Antibody substitutions against a HAD family hydrolase

The surface this antibody Fv covers on its target, a HAD family hydrolase, is a patchwork of helices, loops and strands, where exposed hydrophobic side chains lie among glutamates and a histidine. Every complex described here is a computed model and every outcome a prediction, with nothing measured.

Target sequence: MAILISFDIDGTLEVGDPPGVLTLDMMRSAQDKGCWIGSCSDRTLSGQRDLWEHHDIRVDFVAAKPMLREIMSRFKADGYYHIGDREDLDKRYALDAGFEFLWPHEAILMPWFLSDDNPERP

Starting design: VH: QVQLVQSGAEVKKPGSSVKVSCKASGGSFSRSIFSWVRQAPGQGLEYLGEVVPLKDITNYNKKFKGRVTITADKSTSTAYMELSSLRSEDTAVYYCARSIVVGWNPLDHFPYWGQGTMVTVSS VL: DVVMTQSPLSLPVTLGQPASISCRSSQSLLTSRGNSDLNWFQQRPGQSPRRLIYKGSNRASGVPDRFSGSGSGTDFTLKISRVEAEDVGVYYCMQNLSHPPTFGQGTKLEIK

Structure prediction before any mutation:
């Protein structure tokens, strides 16, 4: 089962400004489980790419939030999720594009982010 | 097998506070959302807020912001709701509810409810 | 907040007859998979709420097949094909797509 996960950065990930509750290790865990991962953010595309290079995360895509439908067309997956903290932006664009939307506090519970050796740790 | 058992009924005076407990069994306590919903006599259901014990993340209904505090104690598998500055209109049955994730499916909301705790606010 | 409006608020029904309860949301509840994040709860007298239907049309475990949910977007219906005595109680719709979760006013089902 292939899942695509789009992350907002600010308010969602620990490296965002403001920082969110999802960690970079959670992104790595999802990727290790075979998920497509990437960011869809208000940050510039180059800013997003620089962030991922800095943290040594090889993402599958980088885009602006309005581009979620295009991301869906590029990848064959059994589920498409966007995680973000803005109802008027993240949620609106996700639902308009046909993505499931998750708040960061919901997303943190998803099994994609579990470590195999400690299921109680994010 | 998931069960939620709440603390007993309480009678309180206006201006005081009440703290209701919700003891959970079954499943992973930390990887849950515990929500609180109240029901005034003869009235409908009203959401107060929630806590995610894994990271102690809280979300509150803005109607109750400043008066409600929701917490979780992982060591006892117990969620708590405290409502301060009580008024007569806070007289209600207070329910805890639990939401869990099953497999890779979207979050399953409010499948499990406690038995309710009657809180009566009177002089 | 998303406003959930139920009708009727009082529903007297003869045993064995069908019952239908409507719920309307002030905003669309559609998700990306075509499901709607609308839930139905039953509260029997003196009991906690019990989930009947989730995501618009899925019956929760242990719920009899005489209960069915339908509708999409903003307009939803709970149907009971043949009302039984145990069905007496108050029925609530709820959305949890937009924070905070919100409930309809309730529909009191009574046997006449």
């Amino acid at each position: 089962m292939a899942i695509l996960i789009s992350f907002d950065i600010d308010g969602t990930l620990e490296v965002g400004d403001p920082p969110g509750v999802l960690t970079l290790d959670m992104m790595r865990s999802a990727q290790d489980k075979g998920c497509w991962i990437g960011s869809c953010s208000d940050r510039t595309l180059s800013g997003q790419r620089d962030l991922w290079e800095h943290h040594d995360i090889r993402v599958d895509f980088v885009a602006a939030k309005p581009m979620l439908r295009e991301i869906m067309s590029r990848f064959k997956a059994d589920g498409y999720y966007h995680i973000g903290d803005r109802e008027d932006l993240d949620k609106r664009y996700a639902l308009d594009a046909g993505f499931e939307f998750l708040w960061p506090h919901e997303a943190i519970l998803m099994p994609w982010f579990l470590s195999d050796d400690n299921p109680e740790r994010p | 097998q998931v069960q939620l058992v709440q603390s007993g009924a309480e009678v309180k005076k206006p201006g005081s506070s009440v703290k209701v407990s919700c003891k959970a069994s079954g499943g992973s306590f930390s990887r849950s959302i515990f929500s609180w919903v109240r029901q005034a006599p003869g009235q409908g259901l009203e959401y107060l807020g929630e806590v995610v014990p894994l990271k102690d993340i809280t979300n509150y209904n803005k109607k109750f912001k400043g008066r409600v505090t929701i917490t979780a104690d992982k060591s006892t598998s117990t969620a708590y709701m405290e409502l301060s500055s009580l008024r007569s209109e806070d007289t209600a049955v207070y329910y805890c509810a639990r939401s869990i994730v099953v497999g890779w499916n979207p979050l399953d909301h409010f499948p499990y409810w406690g038995q309710g705790t009657m809180v009566t606010v009177s002089s | 907040d998303v406003v959930m409006t139920q009708s009727p608020l009082s529903l007297p029904v003869t045993l064995g007859q069908p019952a239908s309860i409507s719920c309307r949301s002030s905003q669309s509840l559609l998700t990306s998979r075509g499901n709607s994040d609308l839930n139905w709860f039953q509260q029997r007298p003196g009991q906690s709420p019990r989930r009947l239907i989730y995501k618009g049309s899925n019956r929760a475990s242990g719920v009899p097949d005489r209960f069915s949910g339908s509708g999409s977007g903003t307009d939803f219906t709970l149907k009971i094909s043949r009302v039984e005595a145990e069905d007496v109680g108050v029925y609530y719709c709820m959305q949890n797509l937009s924070h905070p979760p919100t409930f309809g006013q309730g529909t009191k089902l009574e046997i006449k």

Binder residues are marked heavy or light, and unmarked residues belong to the target. Numbering is sequential along each chain. Each candidate is built on and compared with the best design so far, initially the starting design, and its substitutions carry forward only where stated.

Heavy V52 in CDR-H2 rests against H105 and L109, and heavy L107 in CDR-H3 against E106. What follows from heavy V52→Y with heavy L107→N?

Prediction: Binding is weaker, and the complex cannot be modelled reliably. Tyrosine may crowd the valine's site, or asparagine may give up useful packing.

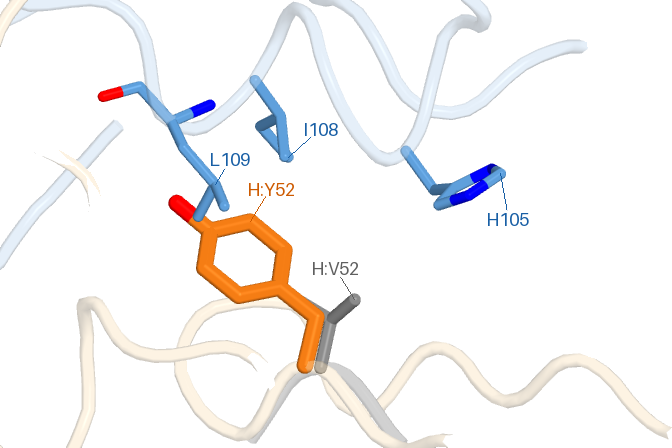
Heavy V52→Y is overlaid on the earlier pose near H105, I108 and L109, with the old side chain gray, the new one orange and target residues blue. Here and below, any dashes link polar atoms that lie close in one sampled model; only those that persist from model to model count as bonds in the text.

In CDR-L1, light S32 lies along G98, F99 and E100, hydrogen bonding to E100 and the G98 backbone, while light R33 grazes D78. How does light S32→W with light R33→N fare?

Prediction: This candidate binds more weakly, and its placement is uncertain. Tryptophan may be too large for the serine's snug polar site, though its effect is not isolated.

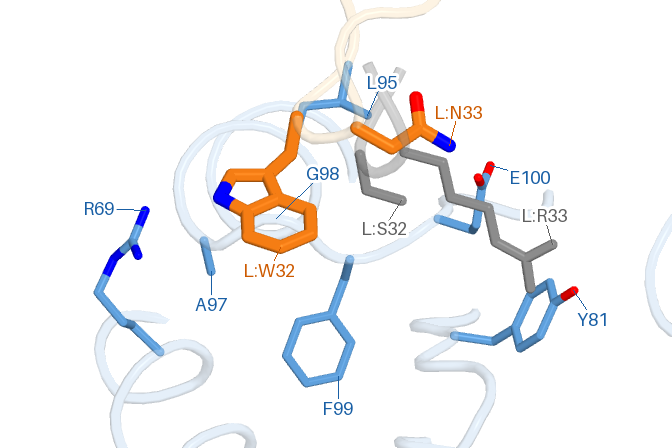
Light S32→W and light R33→N are superimposed on the earlier pose beside G98, F99 and E100.

Heavy S32 in CDR-H1 brushes L109, and heavy E50 in CDR-H2 hydrogen bonds to H105. What do heavy S32→Y and heavy E50→Y do together?

Prediction: They weaken binding. No dependable structure emerges, so contacts cannot show which substitution is responsible.

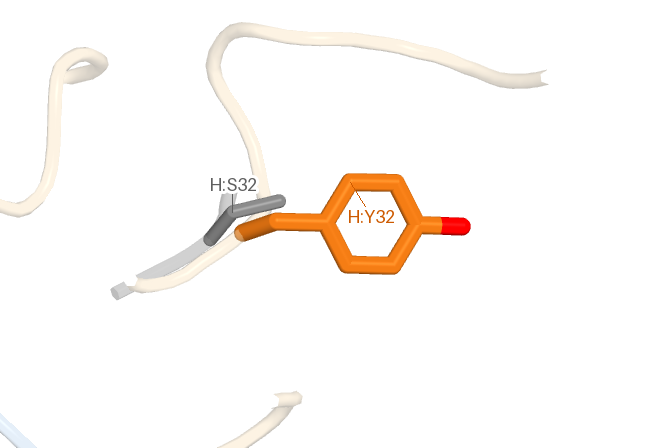
Heavy S32→Y is placed on the earlier pose, with no target residue near enough to draw.

Light L97 in CDR-L3 sits against K91 and L95, its backbone hydrogen bonding to K91, and light R33 just reaches D78. What comes of light L97→Y with light R33→N?

Prediction: Binding is much stronger, and both substitutions carry forward. Light Y97 keeps the leucine's partners and backbone bond, while light N33 skims E100. A broad ring may cover L95 and the hydrocarbon stem of K91 more fully, although removing the arginine could also contribute.

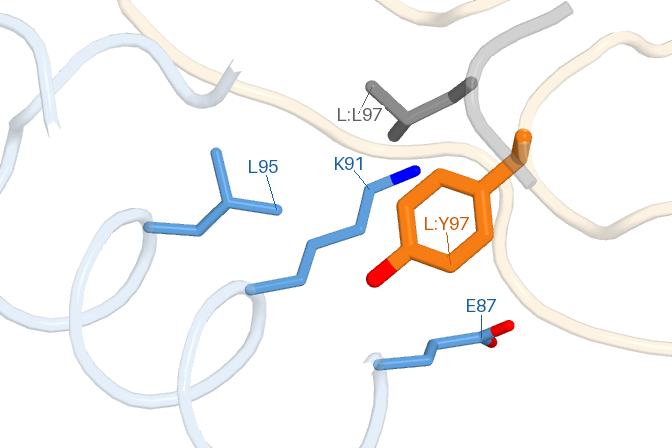
Light L97→Y appears with E87, K91 and L95.

In CDR-H1, heavy S30 now grazes L109, while heavy R31 touches L114 and hydrogen bonds to the I108 backbone. How do heavy S30→H and heavy R31→Y compare?

Prediction: Much weaker binding results. Heavy H30 hydrogen bonds to E120, and heavy Y31 meets L109 and L114 and bonds to N118. The arginine's backbone bond is gone, but the contacts alone do not explain so large a loss.

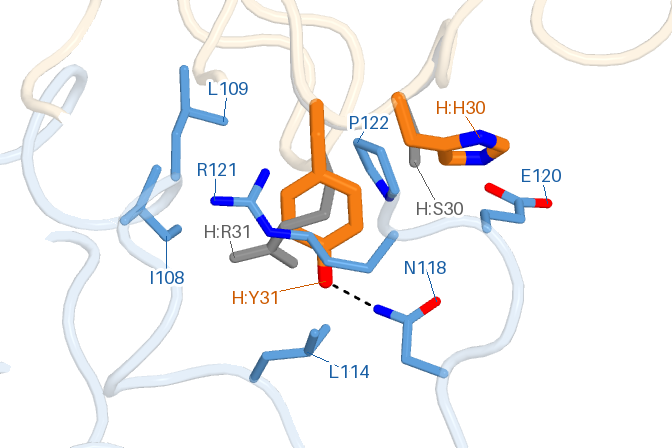
Heavy S30→H and heavy R31→Y are shown among I108, L109, L114, N118 and E120.

Heavy E50 hydrogen bonds to H105, and light S32 to E100. What is the effect of heavy E50→H with light S32→N?

Prediction: Binding is about the same. Heavy H50 trades the hydrogen bond for packing against H105, light N32 keeps the bond to E100, and heavy I57 gains contact with I108. The exchanges may roughly balance.

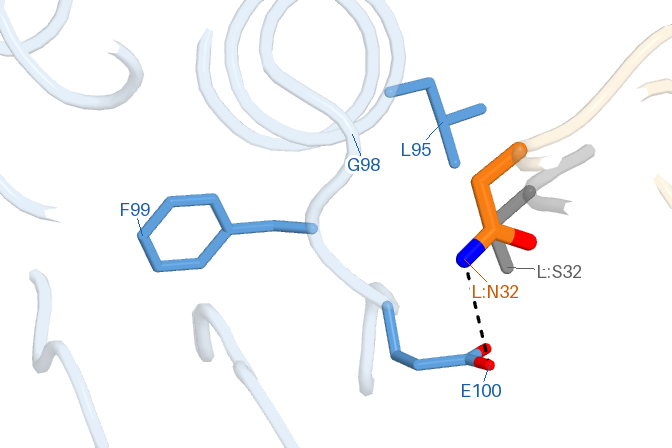
Light S32→N is drawn beside L95, G98, F99 and E100.

Heavy S30 is at the edge of L109, while light Y97 covers K91 and L95 and bonds through its backbone to K91. What happens with heavy S30→A and light Y97→R?

Prediction: Binding becomes much weaker, with no trustworthy placement of the antibody. Arginine would bring positive charge close to K91 in place of a ring, a plausible penalty, though the alanine may share the blame.

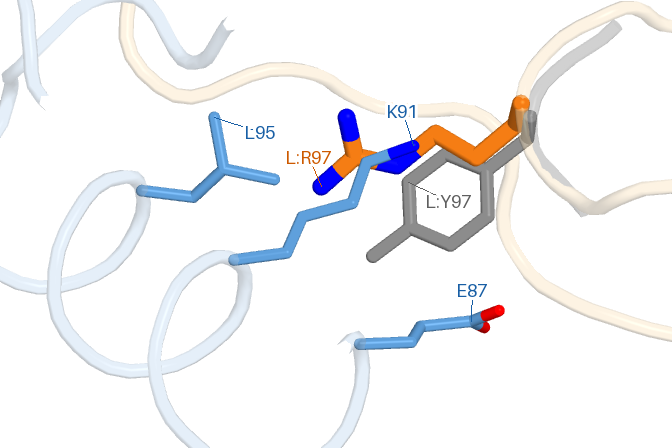
Light Y97→R is overlaid on the earlier pose near E87, K91 and L95.

Light Y97 contacts K91 and L95, whereas its CDR-L3 neighbor light H99 has no consistent target partner. What about light Y97→W with light H99→K?

Prediction: The pair strengthens binding and joins the best design so far. Light W97 keeps the backbone bond and spreads across E87, K91, R92 and L95, while light K99 reaches target W103. Heavy R31 also gains a bond to the M110 backbone. Wider packing by either new side chain may account for the gain.

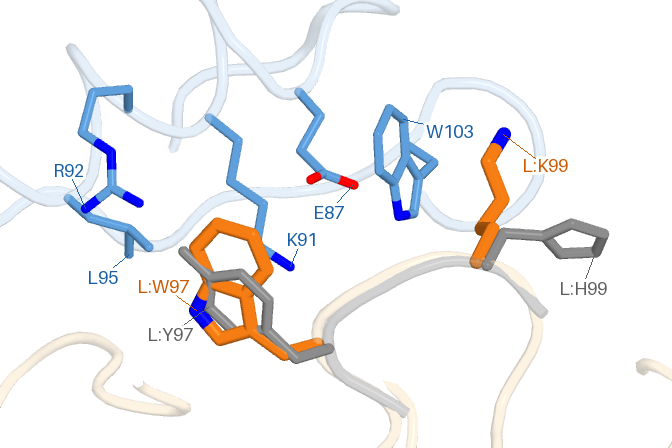
Light Y97→W and light H99→K are shown with target E87, K91, R92, L95 and W103.

Heavy V52 nestles against H105 and L109, and heavy G103 in CDR-H3 scarcely meets P111. How does heavy V52→L with heavy G103→Y turn out?

Prediction: It binds more weakly. The larger side chains find no new partners, and heavy R31 loses its bond to the M110 backbone. Extra bulk may nudge the heavy chain out of position.

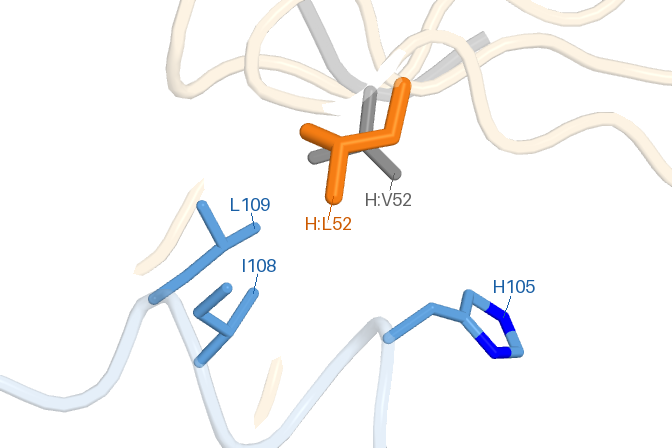
Heavy V52→L appears beside H105, I108 and L109.

Heavy K55 in CDR-H2 leans on I108, and heavy G103 brushes P111. What results from heavy K55→W and heavy G103→W?

Prediction: Binding is far weaker. Heavy W55 contacts M26 and I108, and heavy W103 presses on P111, but heavy R31 loses its M110 bond and heavy L54 leaves I108. The rings seem to make their contacts at the expense of the existing fit.

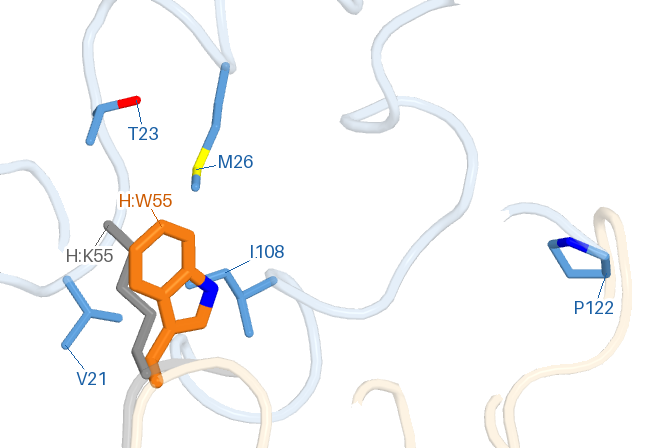
Heavy K55→W is drawn with V21, T23, M26, I108 and P122.

Heavy E50 hydrogen bonds to H105, while heavy P106 in CDR-H3 lightly touches Y81 and M110. Where do heavy E50→Y and heavy P106→T lead?

Prediction: Binding grows stronger, and both are kept. Heavy Y50 bonds to H105 and also lies against it, and heavy T106 grazes M110. Heavy I33 gains contact with H105, heavy N105 bonds to Y81, and heavy W104 leaves I3 but bonds through its backbone to W112. Replacing the rigid proline may let CDR-H3 settle, and the tyrosine may help enclose H105.

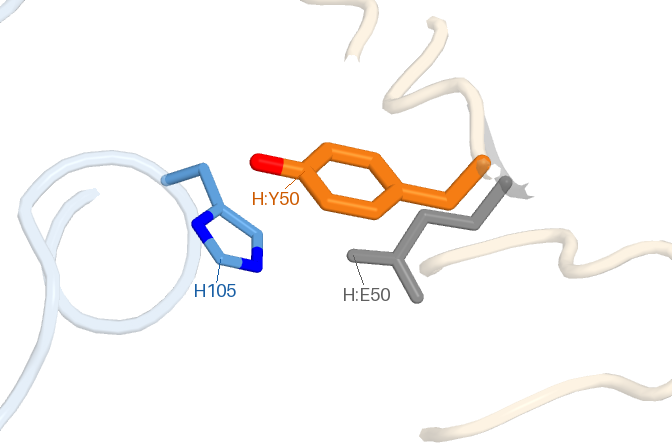
Heavy E50→Y is shown next to H105.

Heavy L107 rests on E106, and light S32 hydrogen bonds to E100. What changes with heavy L107→I and light S32→G?

Prediction: Binding holds roughly level. Heavy I107 adds L109 and M110 to its contacts, but heavy V101 loses M110, and light G32 gives up the E100 bond and only skims L95. Gains and losses may cancel.

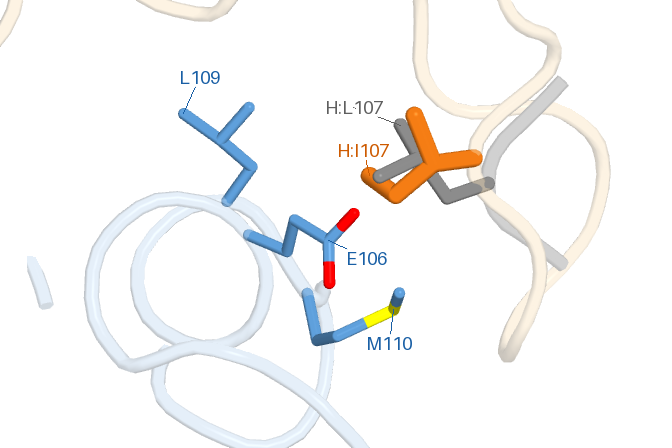
Heavy L107→I appears with E106, L109 and M110.

Heavy S32 has marginal contact with L109, and light S98 in CDR-L3 hydrogen bonds to E87. How do heavy S32→Q and light S98→K perform?

Prediction: They make binding much weaker. Heavy Q32 remains marginal, and light K98 touches E87 without a hydrogen bond or salt bridge, despite their opposite charges. Light W97 loses E87, light S32 shifts from E100 to D96 and the L95 backbone, and heavy R31 loses its M110 bond. The longer side chains appear to disturb the seating of both chains.

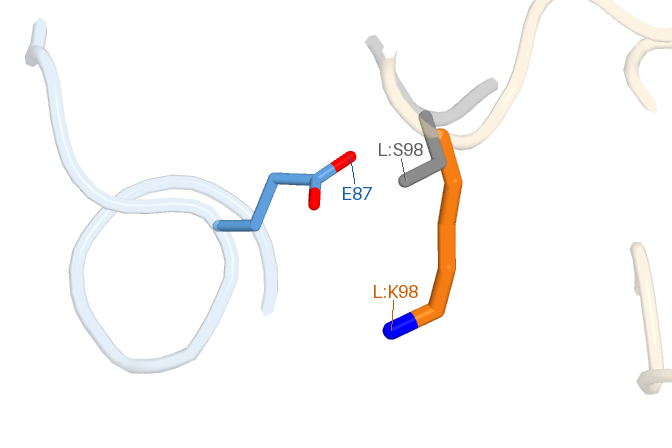
Light S98→K is drawn beside E87.

Heavy Y50 both bonds to and lies against H105, while heavy I100 in CDR-H3 makes no lasting target contact. What follows from heavy Y50→E with heavy I100→Q?

Prediction: There is little change in binding. Heavy E50 retains the H105 bond and heavy Q100 stays unengaged, although heavy I33 loses H105 and heavy H109 loses a bond to E106. This suggests that the ring is dispensable and that heavy P106→T contributes to the earlier gain.

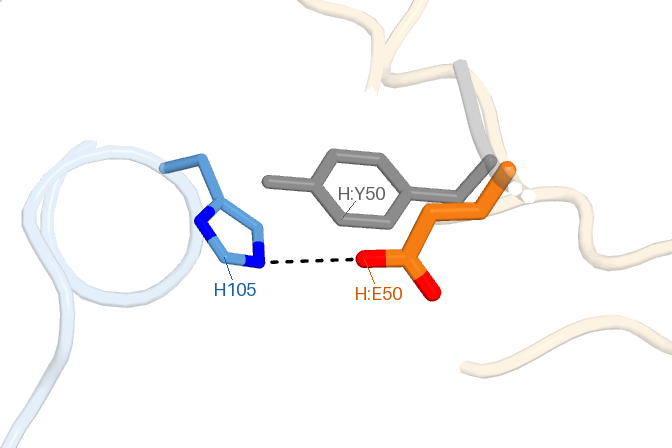
Heavy Y50→E is shown with H105.

Heavy I33 in CDR-H1 touches H105 and L109, and heavy V101 in CDR-H3 touches L109 and M110. What do heavy I33→T and heavy V101→W bring?

Prediction: Weaker binding follows. Heavy W101 extends to P111, but heavy T33 keeps only a faint contact with L109, and heavy N105 loses Y81 and W112. The smaller polar threonine may leave L109 less covered, or the tryptophan may displace its own loop.

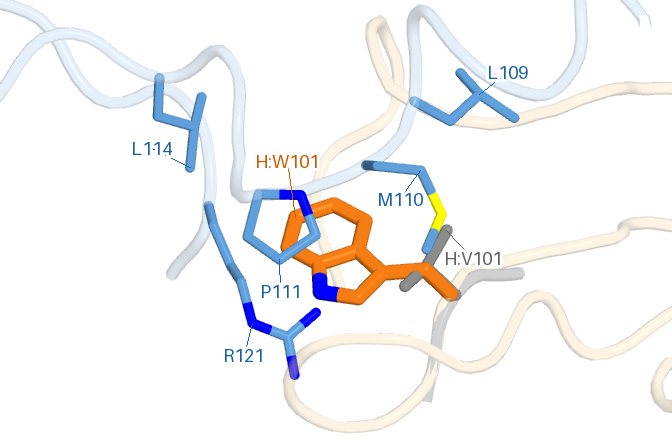
Heavy V101→W appears among L109, M110, P111, L114 and R121.

Heavy Y50 holds H105 by packing and a hydrogen bond, and heavy K55 lies along I108. How does heavy Y50→V with heavy K55→D compare?

Prediction: This candidate is a weaker binder. Heavy V50 has no steady partner and heavy D55 hardly reaches I108. Heavy V52 gains L109, but heavy I33 loses H105 and heavy H109 loses its E106 bond. Both replacements may be too short for their sites.

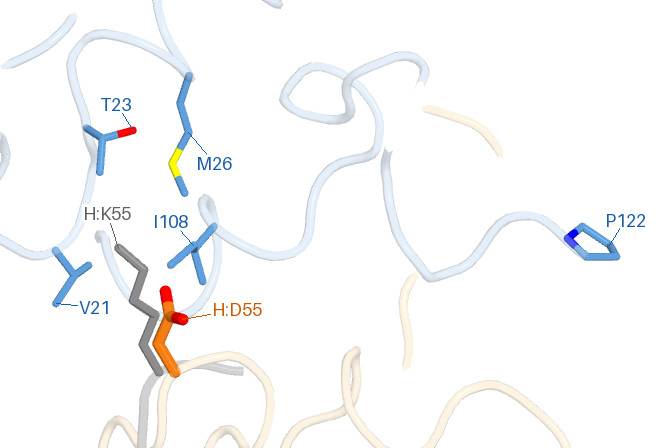
Heavy K55→D is shown near V21, T23, M26, I108 and P122.

Heavy R31 hydrogen bonds to the backbone of I108, L109 and M110 and touches L109 and L114, while heavy K55 contacts I108. What comes of heavy R31→Y with heavy K55→R?

Prediction: Binding is essentially unchanged. Heavy Y31 lies against L109, L114, E120 and P122 and bonds to N118. Heavy R55 keeps I108 and bonds to the V21 backbone. Heavy K74 gains a salt bridge with E120, while heavy S28 and heavy H109 lose hydrogen bonds. The new contacts may compensate for the lost ones, so the cost of heavy Y31 seems to depend on its neighbors.

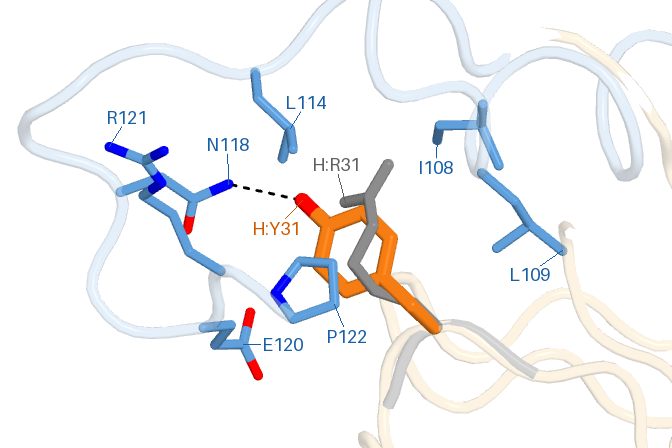
Heavy R31→Y is drawn among I108, L109, L114, N118, E120 and P122.

The best design overall carries heavy E50→Y, heavy P106→T, light R33→N, light L97→W and light H99→K, and its predicted binding is much stronger than that of the starting design.

Final design: VH: QVQLVQSGAEVKKPGSSVKVSCKASGGSFSRSIFSWVRQAPGQGLEYLGYVVPLKDITNYNKKFKGRVTITADKSTSTAYMELSSLRSEDTAVYYCARSIVVGWNTLDHFPYWGQGTMVTVSS VL: DVVMTQSPLSLPVTLGQPASISCRSSQSLLTSNGNSDLNWFQQRPGQSPRRLIYKGSNRASGVPDRFSGSGSGTDFTLKISRVEAEDVGVYYCMQNWSKPPTFGQGTKLEIK

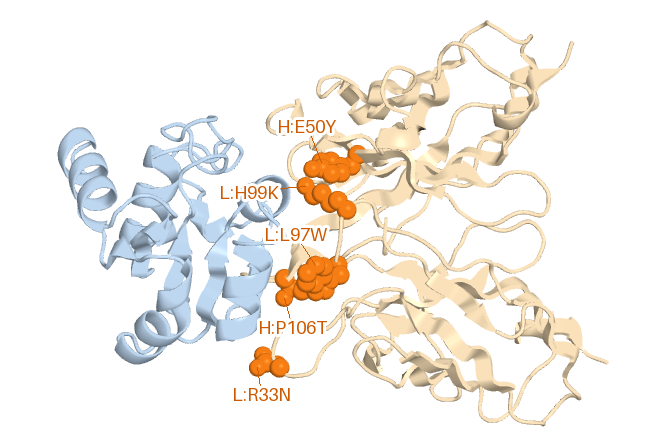
The whole final complex shows the target in pale blue and the binder in pale orange, with side chains that differ from the start as orange spheres.

On the light chain, the predictions favor an aromatic residue at position 97, spread over K91 and L95. Tryptophan there does best, accompanied by light K99 against target W103. Small polar side chains suit the nearby glutamates: light S98 for E87, and serine or asparagine at light 32 for E100.

On the heavy chain, they favor compact hydrophobic residues at 33, 52 and 101 around H105, L109 and M110, a side chain at 50 that reaches H105, and lysine or arginine at 55 along I108. Heavy R31 grips the target backbone, though tyrosine can stand in alongside heavy R55. Heavy T106 accompanies a CDR-H3 in which heavy W104 and heavy N105 engage W112 and Y81.

The predictions disfavor extra bulk at heavy 32, 52 and 103, tryptophan at light 32, heavy 55 or heavy 101, positive charge at light 97 or 98, and shortened side chains that lose hold of H105 or I108. Because the substitutions come in pairs, each of these single-position preferences is an inference.